# Designing a minibinder for a DUF1269 protein

Our target is a DUF1269 domain-containing protein from Actinomycetes. Its site offers an exposed strand edge, with hydrophobic side chains, loops and an acidic helix alongside.

Target sequence: MTGIADSGSTLFGPVELNVISLPGSAPSPELLAAVVQQVRSGVVRVLDFVVVTKAEGGEVVIEEIDLDESGVTDLNVEIVVPGLTSNDDLELLAADLAPGTSAAVVAFELVWARDLAAQVAADGCTVLASERIPAPVVNALVEMEAES

Starting binder, 70 residues: QYFRAIASPYRDPDGYTIVLRGEGDDKEVKVYIVLINIMKRLVKMRMEGEERERMLKILDELLEEVKALQ

The predicted pose of the binder on its target:
């Protein structure tokens, strides 16, 4: 082997943590279906998926999401590491949440990036920077170019 | 608002690469703390031996640096 093998169980790709404000107390069926579709396409794995709610009184309520209940249960799509985000982590993330509101906390493994990261390391290379531009920002810039 | 942080447990020649972004924003620091905690849990679950212990030490040192930004 040339160094980094595809041993699977001991290697992860990059992990992205998303904290997404919700208009209600649960992800919509459409949001859940979109997440399931990304898992089925093989570009990500969902390591953990939790909803945190700050109650009107300020206490934090935590609910683990079950992707199998999203209406696409004919195919087995599972959360890989349930509980990966601890209650303490979730309370920390919820500290700035307004009372009576909810957010989804989703830990993705970026499967599409795993082999690239492994090859960068195998070649003795170092990632000097990694940045993501939010989609609304990118789309706003594209609209400005079209109008010029 | 859109919050994200990205970290990789892959080793490069100089160690693991974690990109910190933002300037003293408490929300960003909290996200980084949680991401490091997640990485520590993944290391504990998936790595063994001396590599595991070295990785946990690196992550603990990084965690202390990030907490100092609060």
């Amino acid at each position: 082997m040339t160094g980094i093998a595809d041993s699977g169980s001991t290697l992860f790709g990059p992990v992205e943590l998303n904290v997404i404000s919700l208009p209600g107390s649960a992800p919509s069926p459409e949001l859940l279906a979109a997440v399931v579709q990304q898992v089925r396409s093989g570009v990500v794995r969902v390591l953990d998926f939790v909803v945190v709610t700050k109650a009107e009184g300020g206490e934090v309520v935590i609910e683990e999401i079950d992707l199998d209940e999203s209406g696409v249960t004919d195919l087995n799509v599972e959360i890989v590491v349930p509980g990966l985000t601890s209650n303490d982590d979730l309370e920390l993330l919820a500290a700035d949440l307004a009372p009576g509101t909810s957010a989804a906390v989703v830990a993705f493994e970026l499967v599409w990036a795993r082999d690239l990261a492994a090859q960068v390391a195998a070649d003795g290379c170092t990632v000097l920077a990694s940045e993501r531009i939010p989609a609304p920002v990118v789309n706003a810039l594209v609209e400005m170019e079209a109008e010029s | 608002q859109y919050f994200r942080a990205i970290a990789s447990p892959y080793r490069d020649p100089d160690g693991y690469t974690i990109v910190l972004r933002g300037e003293g924003d408490d929300k960003e620091v909290k996200v980084y703390i949680v991401l490091i905690n997640i990485m520590k849990r993944l290391v504990k679950m998936r790595m063994e031996g001396e590599e595991r212990e070295r990785m946990l030490k690196i992550l603990d040192e990084l965690l202390e640096e990030v907490k100092a930004l609060q």

The binder pairs its first strand with that edge and lays its first helix beside it. None of these binders has been made or tested; structures and binding effects alike are computed. Every substitution is in the binder, and each mutant is built from and compared with the reference, the best design so far.

## Tyr2Arg and Arg41Gln

Problem: Tell me whether Tyr2Arg with Arg41Gln alters predicted binding.

Solution: It does, for the worse, and the reference stays. Tyr2 only grazes the target, but Arg41 hydrogen-bonds to target Ser86 and the Leu84 backbone and forms a salt bridge with target Asp89. Shorter, neutral glutamine probably cannot do all this, though the mutant gives no reliable pose to inspect.

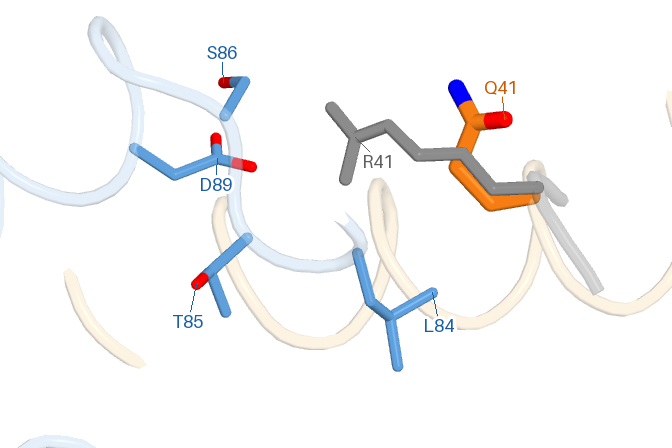
Arg41Gln near target Leu84, Ser86 and Asp89, with the old side chain gray, the new one orange and target residues blue. In every panel, a dashed line is a polar contact in that particular model; the text counts only contacts that most of the models share.

## Tyr10Lys and Lys30Thr

Problem: If you tried Tyr10Lys and Lys30Thr, what would you anticipate?

Solution: A predicted decline, so neither is kept. Tyr10 has no stable partner, while Lys30 rests on target Leu92 and pairs with Asp96. The mutant's placement is uncertain, but threonine lacks the charge and reach for that salt bridge, a plausible cost.

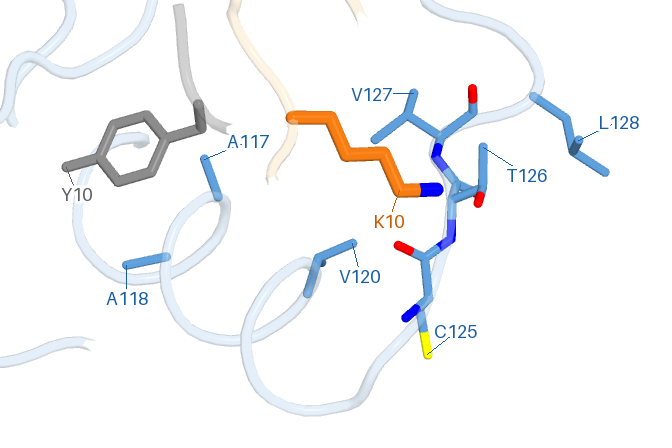
Tyr10Lys, overlaid on the earlier pose, near target Ala117, Val120 and Val127.

## Tyr10Phe, Lys27Asp, Lys30Arg and Arg41Lys

Problem: Classify predicted binding after these substitutions as increased, decreased or unchanged.

Solution: Decreased, and the reference stands. No dependable pose emerges, so we can only infer why. Lys27 lies against target Asp96, which could repel aspartate. Binder positions 30 and 41 stay positive, but lysine may not reproduce Arg41's hydrogen bonds.

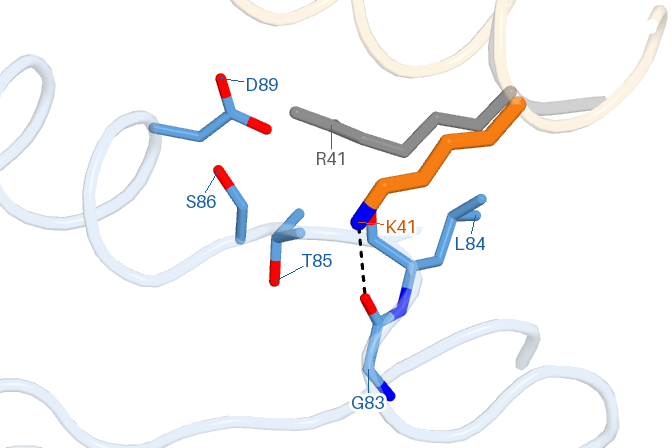
Arg41Lys near target Leu84, Ser86 and Asp89.

## Ala5Ser, Tyr10Arg, Lys27Glu and Ile33Val

Problem: What is your verdict on this combination?

Solution: Detrimental to predicted binding, so we discard it. In the reference, Ala5 pairs its backbone with target Leu17, Lys27 meets target Asp96, and Ile33 covers target Leu92. Charge repulsion and a smaller hydrophobic side chain could both contribute, but the mutant cannot be placed with confidence.

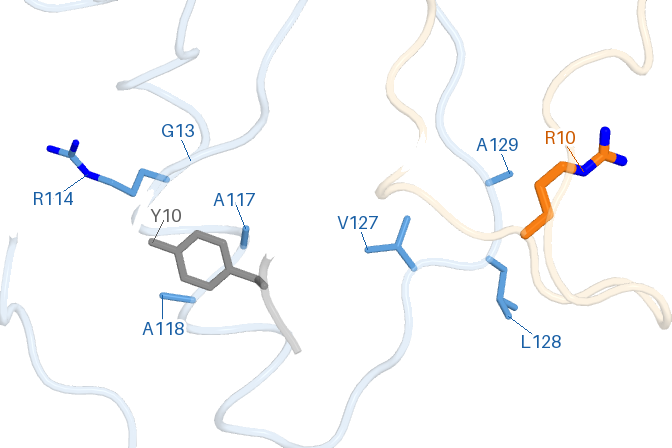
Tyr10Arg, overlaid on the earlier pose, near target Arg114, Ala117 and Val127.

## Gln1Ser and Arg21Glu

Problem: Would Gln1Ser and Arg21Glu help or hurt the interaction?

Solution: They are predicted to help greatly, and this mutant becomes the reference. Gln1 has no steady partner, whereas Ser1 makes backbone hydrogen bonds with target Ser21, apparently extending the strand pairing. Binder position 21 gives up a salt bridge to target Glu131 and now brushes Arg132, whose positive charge may suit glutamate.

Elsewhere, binder Glu23, Leu35 and Met39 settle against target Pro134, Leu17 and Phe12, respectively. The substitutions arrive together, so we cannot divide the credit.

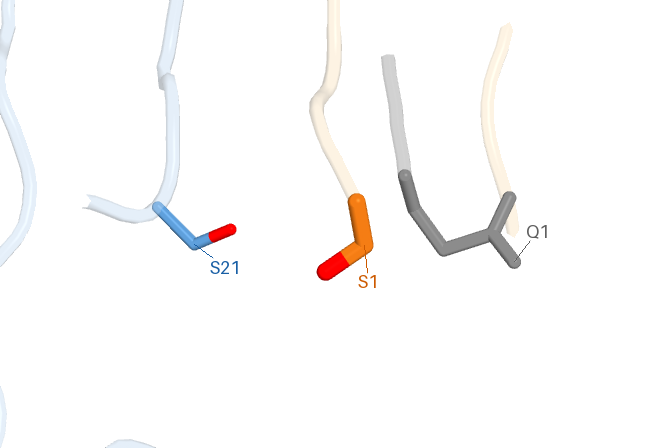
Gln1Ser beside target Ser21, with the earlier binder overlaid on the mutant's pose.

## Arg11Glu and Met47Leu

Problem: Tell me whether Arg11Glu with Met47Leu changes predicted binding.

Solution: Yes, it weakens sharply, and both are dropped. Binder position 11 has no lasting contact either way. Met47 reaches target Leu11, but leucine does not, perhaps because it is shorter and branched. The pose shifts: binder Arg46 gains target Thr10, while Glu23 and Met39 lose their hold on target Pro134 and Phe12.

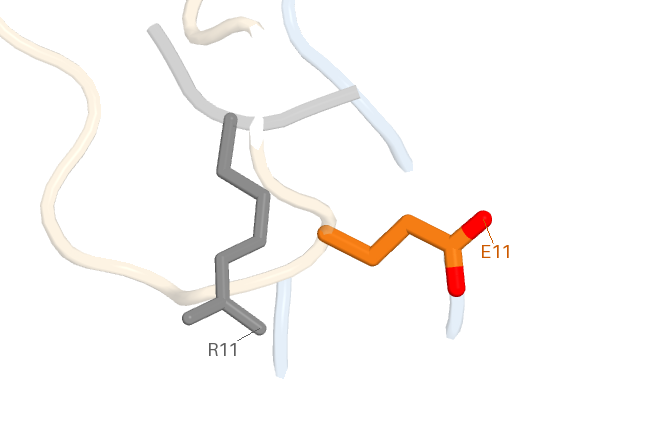
Arg11Glu, with the binders overlaid and no target residue near enough to draw.

## Ser1Gln, Pro9Ile, Glu21Arg and Lys27Glu

Problem: What outcome would you expect from these substitutions?

Solution: A steep predicted decline, so the reference holds. Gln1 loses the bonds to target Ser21, and Ile9 loses proline's light touch around target Phe12. Glu27 brings like charge near target Asp96, and the binder's strand loses packing against target Glu16 and Pro14. Arg21 regains its salt bridge with target Glu131, evidently too little compensation.

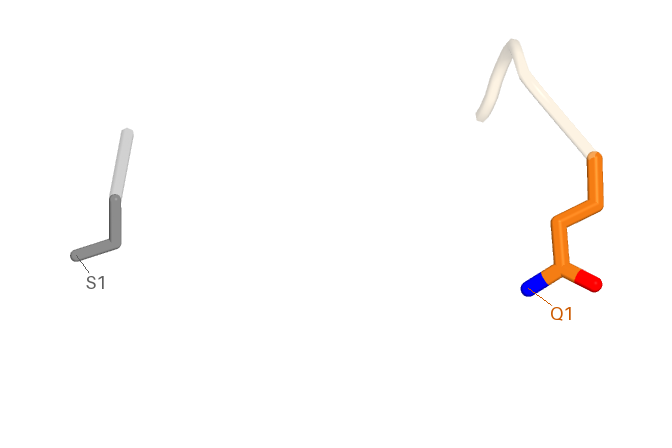
Ser1Gln, with the binders overlaid and no target residue within drawing range.

## Pro9Leu, Met39Gly, Arg41Ala and Leu42Ile

Problem: Is predicted binding increased, decreased or unchanged by this set?

Solution: Greatly decreased, and nothing is kept. Gly39 abandons target Phe12 and Val15, and Ala41 loses arginine's hydrogen bonds and salt bridge. Ile42 keeps target Phe12 but not Leu84, and Leu9 finds no steady partner. The pose shifts and strand contacts loosen too, plausibly because the stripped helix no longer anchors the binder.

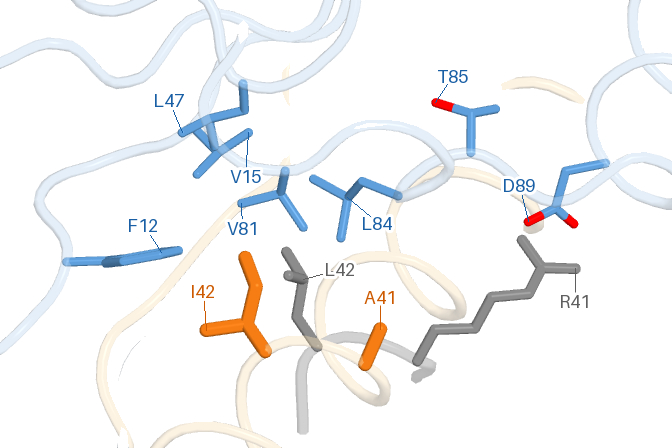
Leu42Ile and Arg41Ala near target Phe12, Leu84 and Asp89.

## Phe3Tyr, Ala7Leu, Glu28Met and Arg54Lys

Problem: Your verdict on this mutant?

Solution: Beneficial in the prediction, and it becomes the reference. Binder positions 3 and 7 keep their backbone bonds to target Val19 and Val15, while positions 28 and 54 remain off the interface. The new contact is a salt bridge from unchanged binder Arg46 to target Glu109. The contacts do not reveal which substitution is responsible.

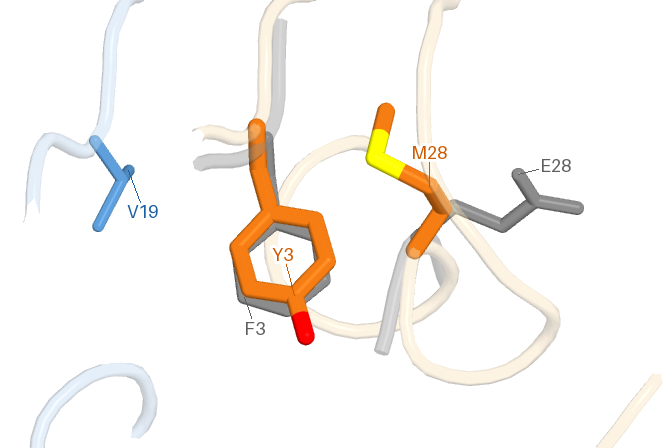
Phe3Tyr and Glu28Met, shown with target Val19.

## Ser8Ala and Tyr32Lys

Problem: Would Ser8Ala and Tyr32Lys help or hurt?

Solution: They hurt predicted binding, so we leave them behind. Ala8 rests on target Pro14 just as serine does, and neither residue at binder position 32 steadily engages the target. The contacts leave this decline unexplained.

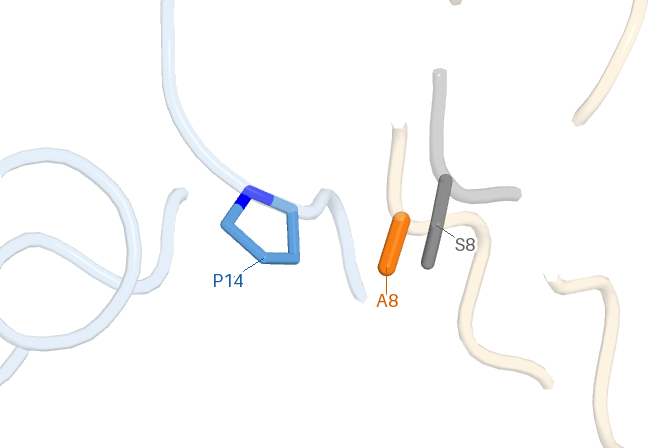
Ser8Ala beside target Pro14.

## Leu7Val, Val34Phe, Asn37Gly and Met47Ala

Problem: Tell me what these substitutions do to predicted binding.

Solution: They compromise it severely, and the reference stays. Phe34 reaches target Val19, Leu90 and Val105 but leaves Leu17. Meanwhile Val7 loses the backbone bond to target Val15, Gly37 the hydrogen bond to target Asp89, and Ala47 the packing against target Leu11 and Phe12. The ring's wider reach apparently cannot offset these losses.

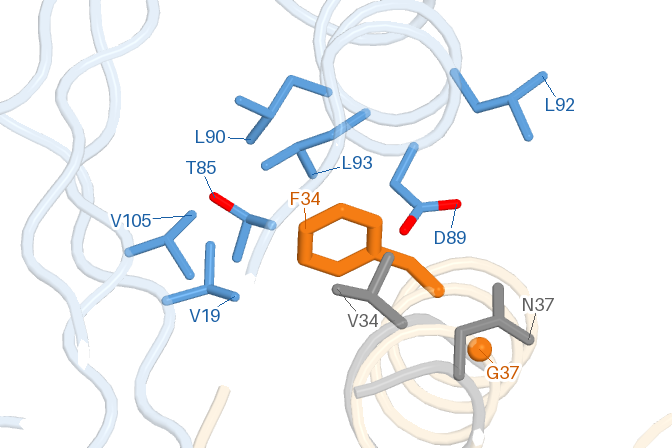
Val34Phe and Asn37Gly near target Val19, Asp89, Leu93 and Val105.

## Ser8Met and Val34Tyr

Problem: If you tried Ser8Met and Val34Tyr, what would you expect?

Solution: A large predicted decline, so neither carries forward. Met8 still meets target Pro14. Tyr34 retains valine's partners and adds target Leu90 and Val105, but binder Ile38 comes off target Leu17. Both aromatic replacements of Val34 accompany large losses, suggesting that a ring is too bulky here.

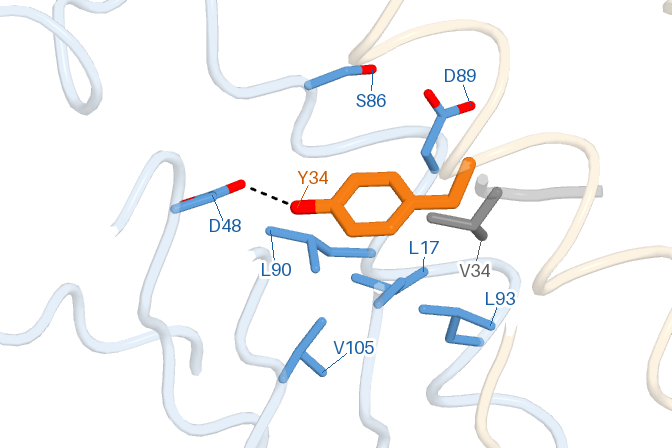
Val34Tyr near target Leu17, Leu90, Leu93 and Val105.

## Glu23Met, Leu35Asn, Ile38Glu and Leu42Phe

Problem: Classify this mutant's predicted binding: increased, decreased or unchanged?

Solution: Strongly decreased, and we reject it. In the reference, Glu23 meets target Pro134, while Leu35, Ile38 and Leu42 cover target Phe12, Val15, Leu17 and Leu84. Changing both the polarity and shape of this hydrophobic face may spoil the fit, but without a trustworthy pose we cannot single out a cause.

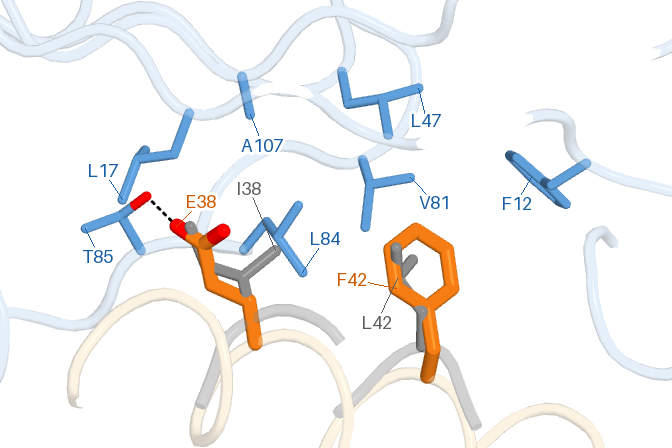
Ile38Glu and Leu42Phe near target Phe12, Leu17 and Leu84.

## Pro9Leu and Ile38Glu

Problem: What is the verdict on Pro9Leu with Ile38Glu?

Solution: Roughly neutral for predicted binding, so the reference remains. Glu38 still lies against target Leu17 and Leu84 and adds a hydrogen bond to Thr85. That may balance the lighter touch of Leu9 on target Phe12 and Arg41's lost packing against target Leu84. Ile38Glu alone therefore seems unlikely to explain the previous decline.

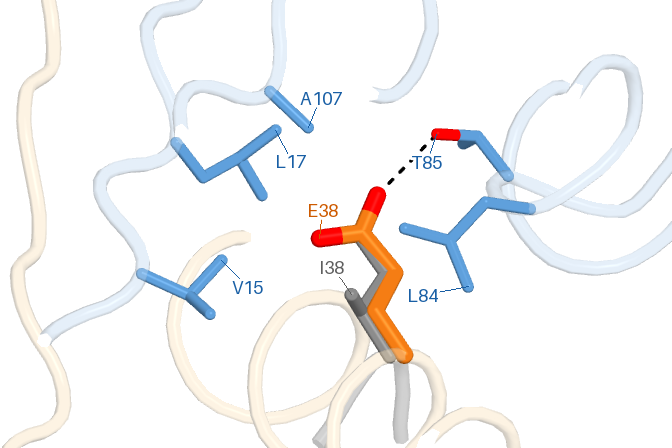
Ile38Glu near target Leu17, Leu84 and Thr85.

## Tyr2Leu, Arg4Tyr, Ser8Ile and Met39Phe

Problem: Would this set help or hurt the interaction?

Solution: It is predicted to hurt, and we set it aside. Leu2 keeps target Ile20 but loses tyrosine's hydrogen bond to Asn18. Tyr4 still touches target Glu16 but cannot form arginine's salt bridge. Ile8 and Phe39 retain the old partners, so the lost polar bonds are a likely cost despite added packing elsewhere.

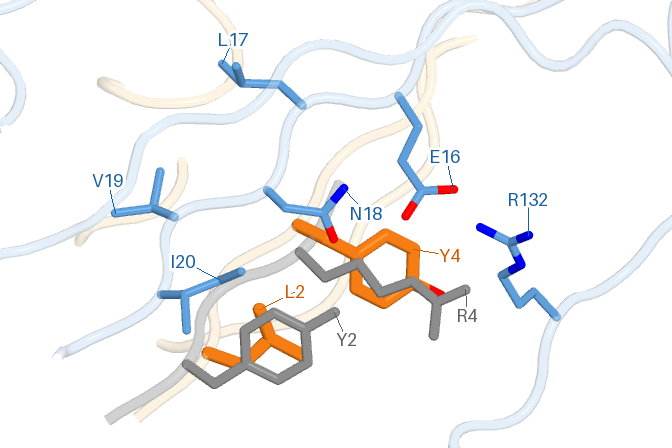
Arg4Tyr and Tyr2Leu near target Glu16, Asn18, Ile20 and Arg132.

## Arg4Tyr and Arg46Tyr

Problem: Tell me whether Arg4Tyr with Arg46Tyr affects predicted binding.

Solution: Yes, it weakens, and neither is kept. The tyrosines pack against the target and remove like charges near target Arg132 and Arg45, but sacrifice the salt bridges to target Glu16 and Glu109. Those bridges may outweigh the repulsion, though binder Met47 also loses target Leu11.

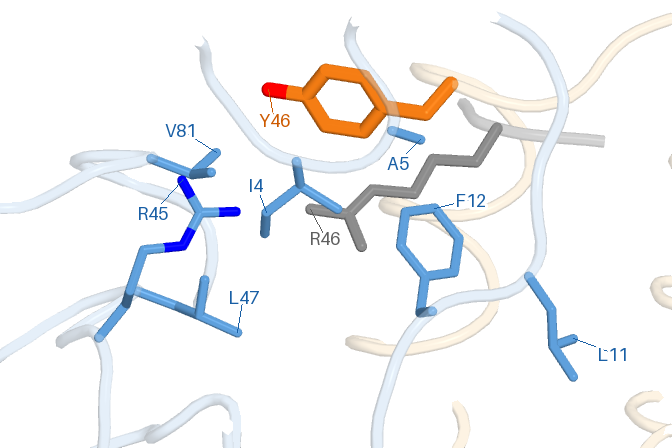
Arg46Tyr near target Ile4, Ala5, Phe12 and Arg45.

## Leu7Phe and Leu42Glu

Problem: What would you anticipate from Leu7Phe and Leu42Glu?

Solution: A predicted decline, leaving the reference in place. Phe7 preserves the backbone bond to target Val15. Glu42 keeps target Leu84 but loses Phe12, and binder Met47 slips off target Leu11. A carboxylate probably suits this hydrophobic loop surface poorly.

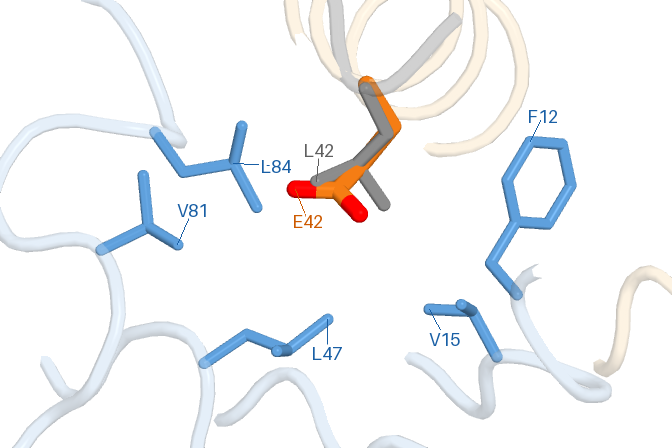
Leu42Glu near target Phe12, Val15 and Leu84.

## Lys30Asn and Leu42Ile

Problem: Do Lys30Asn and Leu42Ile leave predicted binding increased, decreased or unchanged?

Solution: Essentially unchanged, so we keep the reference. Ile42 preserves contact with target Phe12 and Leu84. Asn30 trades the salt bridge with target Asp96 for a hydrogen bond to the target's Leu92 backbone, and binder Val34 replaces Ile33 against that leucine. The bridge seems dispensable when another bond takes over.

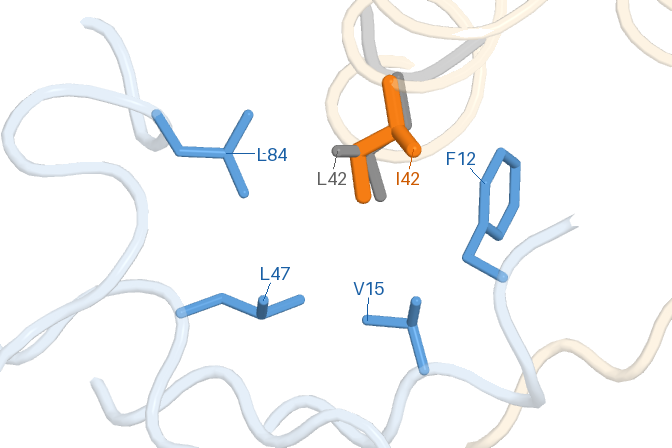
Leu42Ile near target Phe12, Val15, Leu47 and Leu84.

## What this target wants

The best design carries Gln1Ser, Phe3Tyr, Ala7Leu, Arg21Glu, Glu28Met and Arg54Lys. It is predicted to bind far better than the start, with a confidently modelled interface.

Final sequence: SYYRAILSPYRDPDGYTIVLEGEGDDKMVKVYIVLINIMKRLVKMRMEGEEREKMLKILDELLEEVKALQ

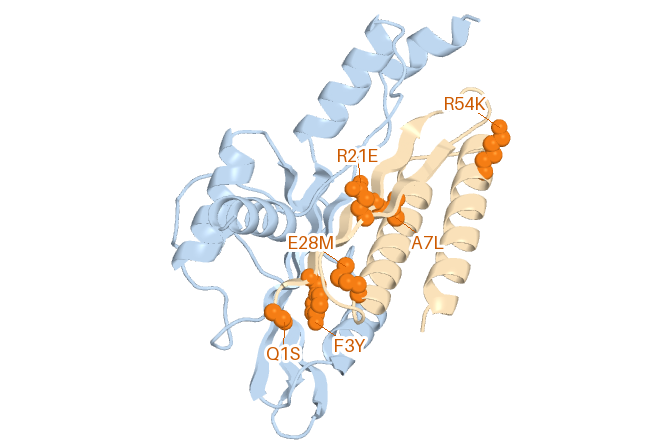
The final complex, with the target pale blue, the binder pale orange and side chains that differ from the start as orange spheres.

Every mutant combines substitutions, so lessons about single positions are inferences. The predictions favor a long paired strand, with binder positions 1, 3, 5 and 7 bonding through their backbones to target Ser21, Val19, Leu17 and Val15. They favor binder Ser1 together with Glu21, a hydrogen-bonding tyrosine at 2 for target Asn18, and arginine at 4 for target Glu16.

Along the binder's helix, they favor compact valine at 34 and hydrophobic side chains at 35, 39 and 42, followed by Met47 reaching target Leu11 and Phe12. Around this patch, binder Asn37 and Arg41 engage target Asp89, and Arg46 pairs with target Glu109. The binder appears to tolerate asparagine at 30, glutamate at 38 and isoleucine at 42.

The predictions argue against aromatic rings at binder position 34, acids at 27 or 42, shortening Met47, and replacing the arginines at 4, 41 or 46. They favor preserving strand pairing and the fit of the helix over simply adding bulk.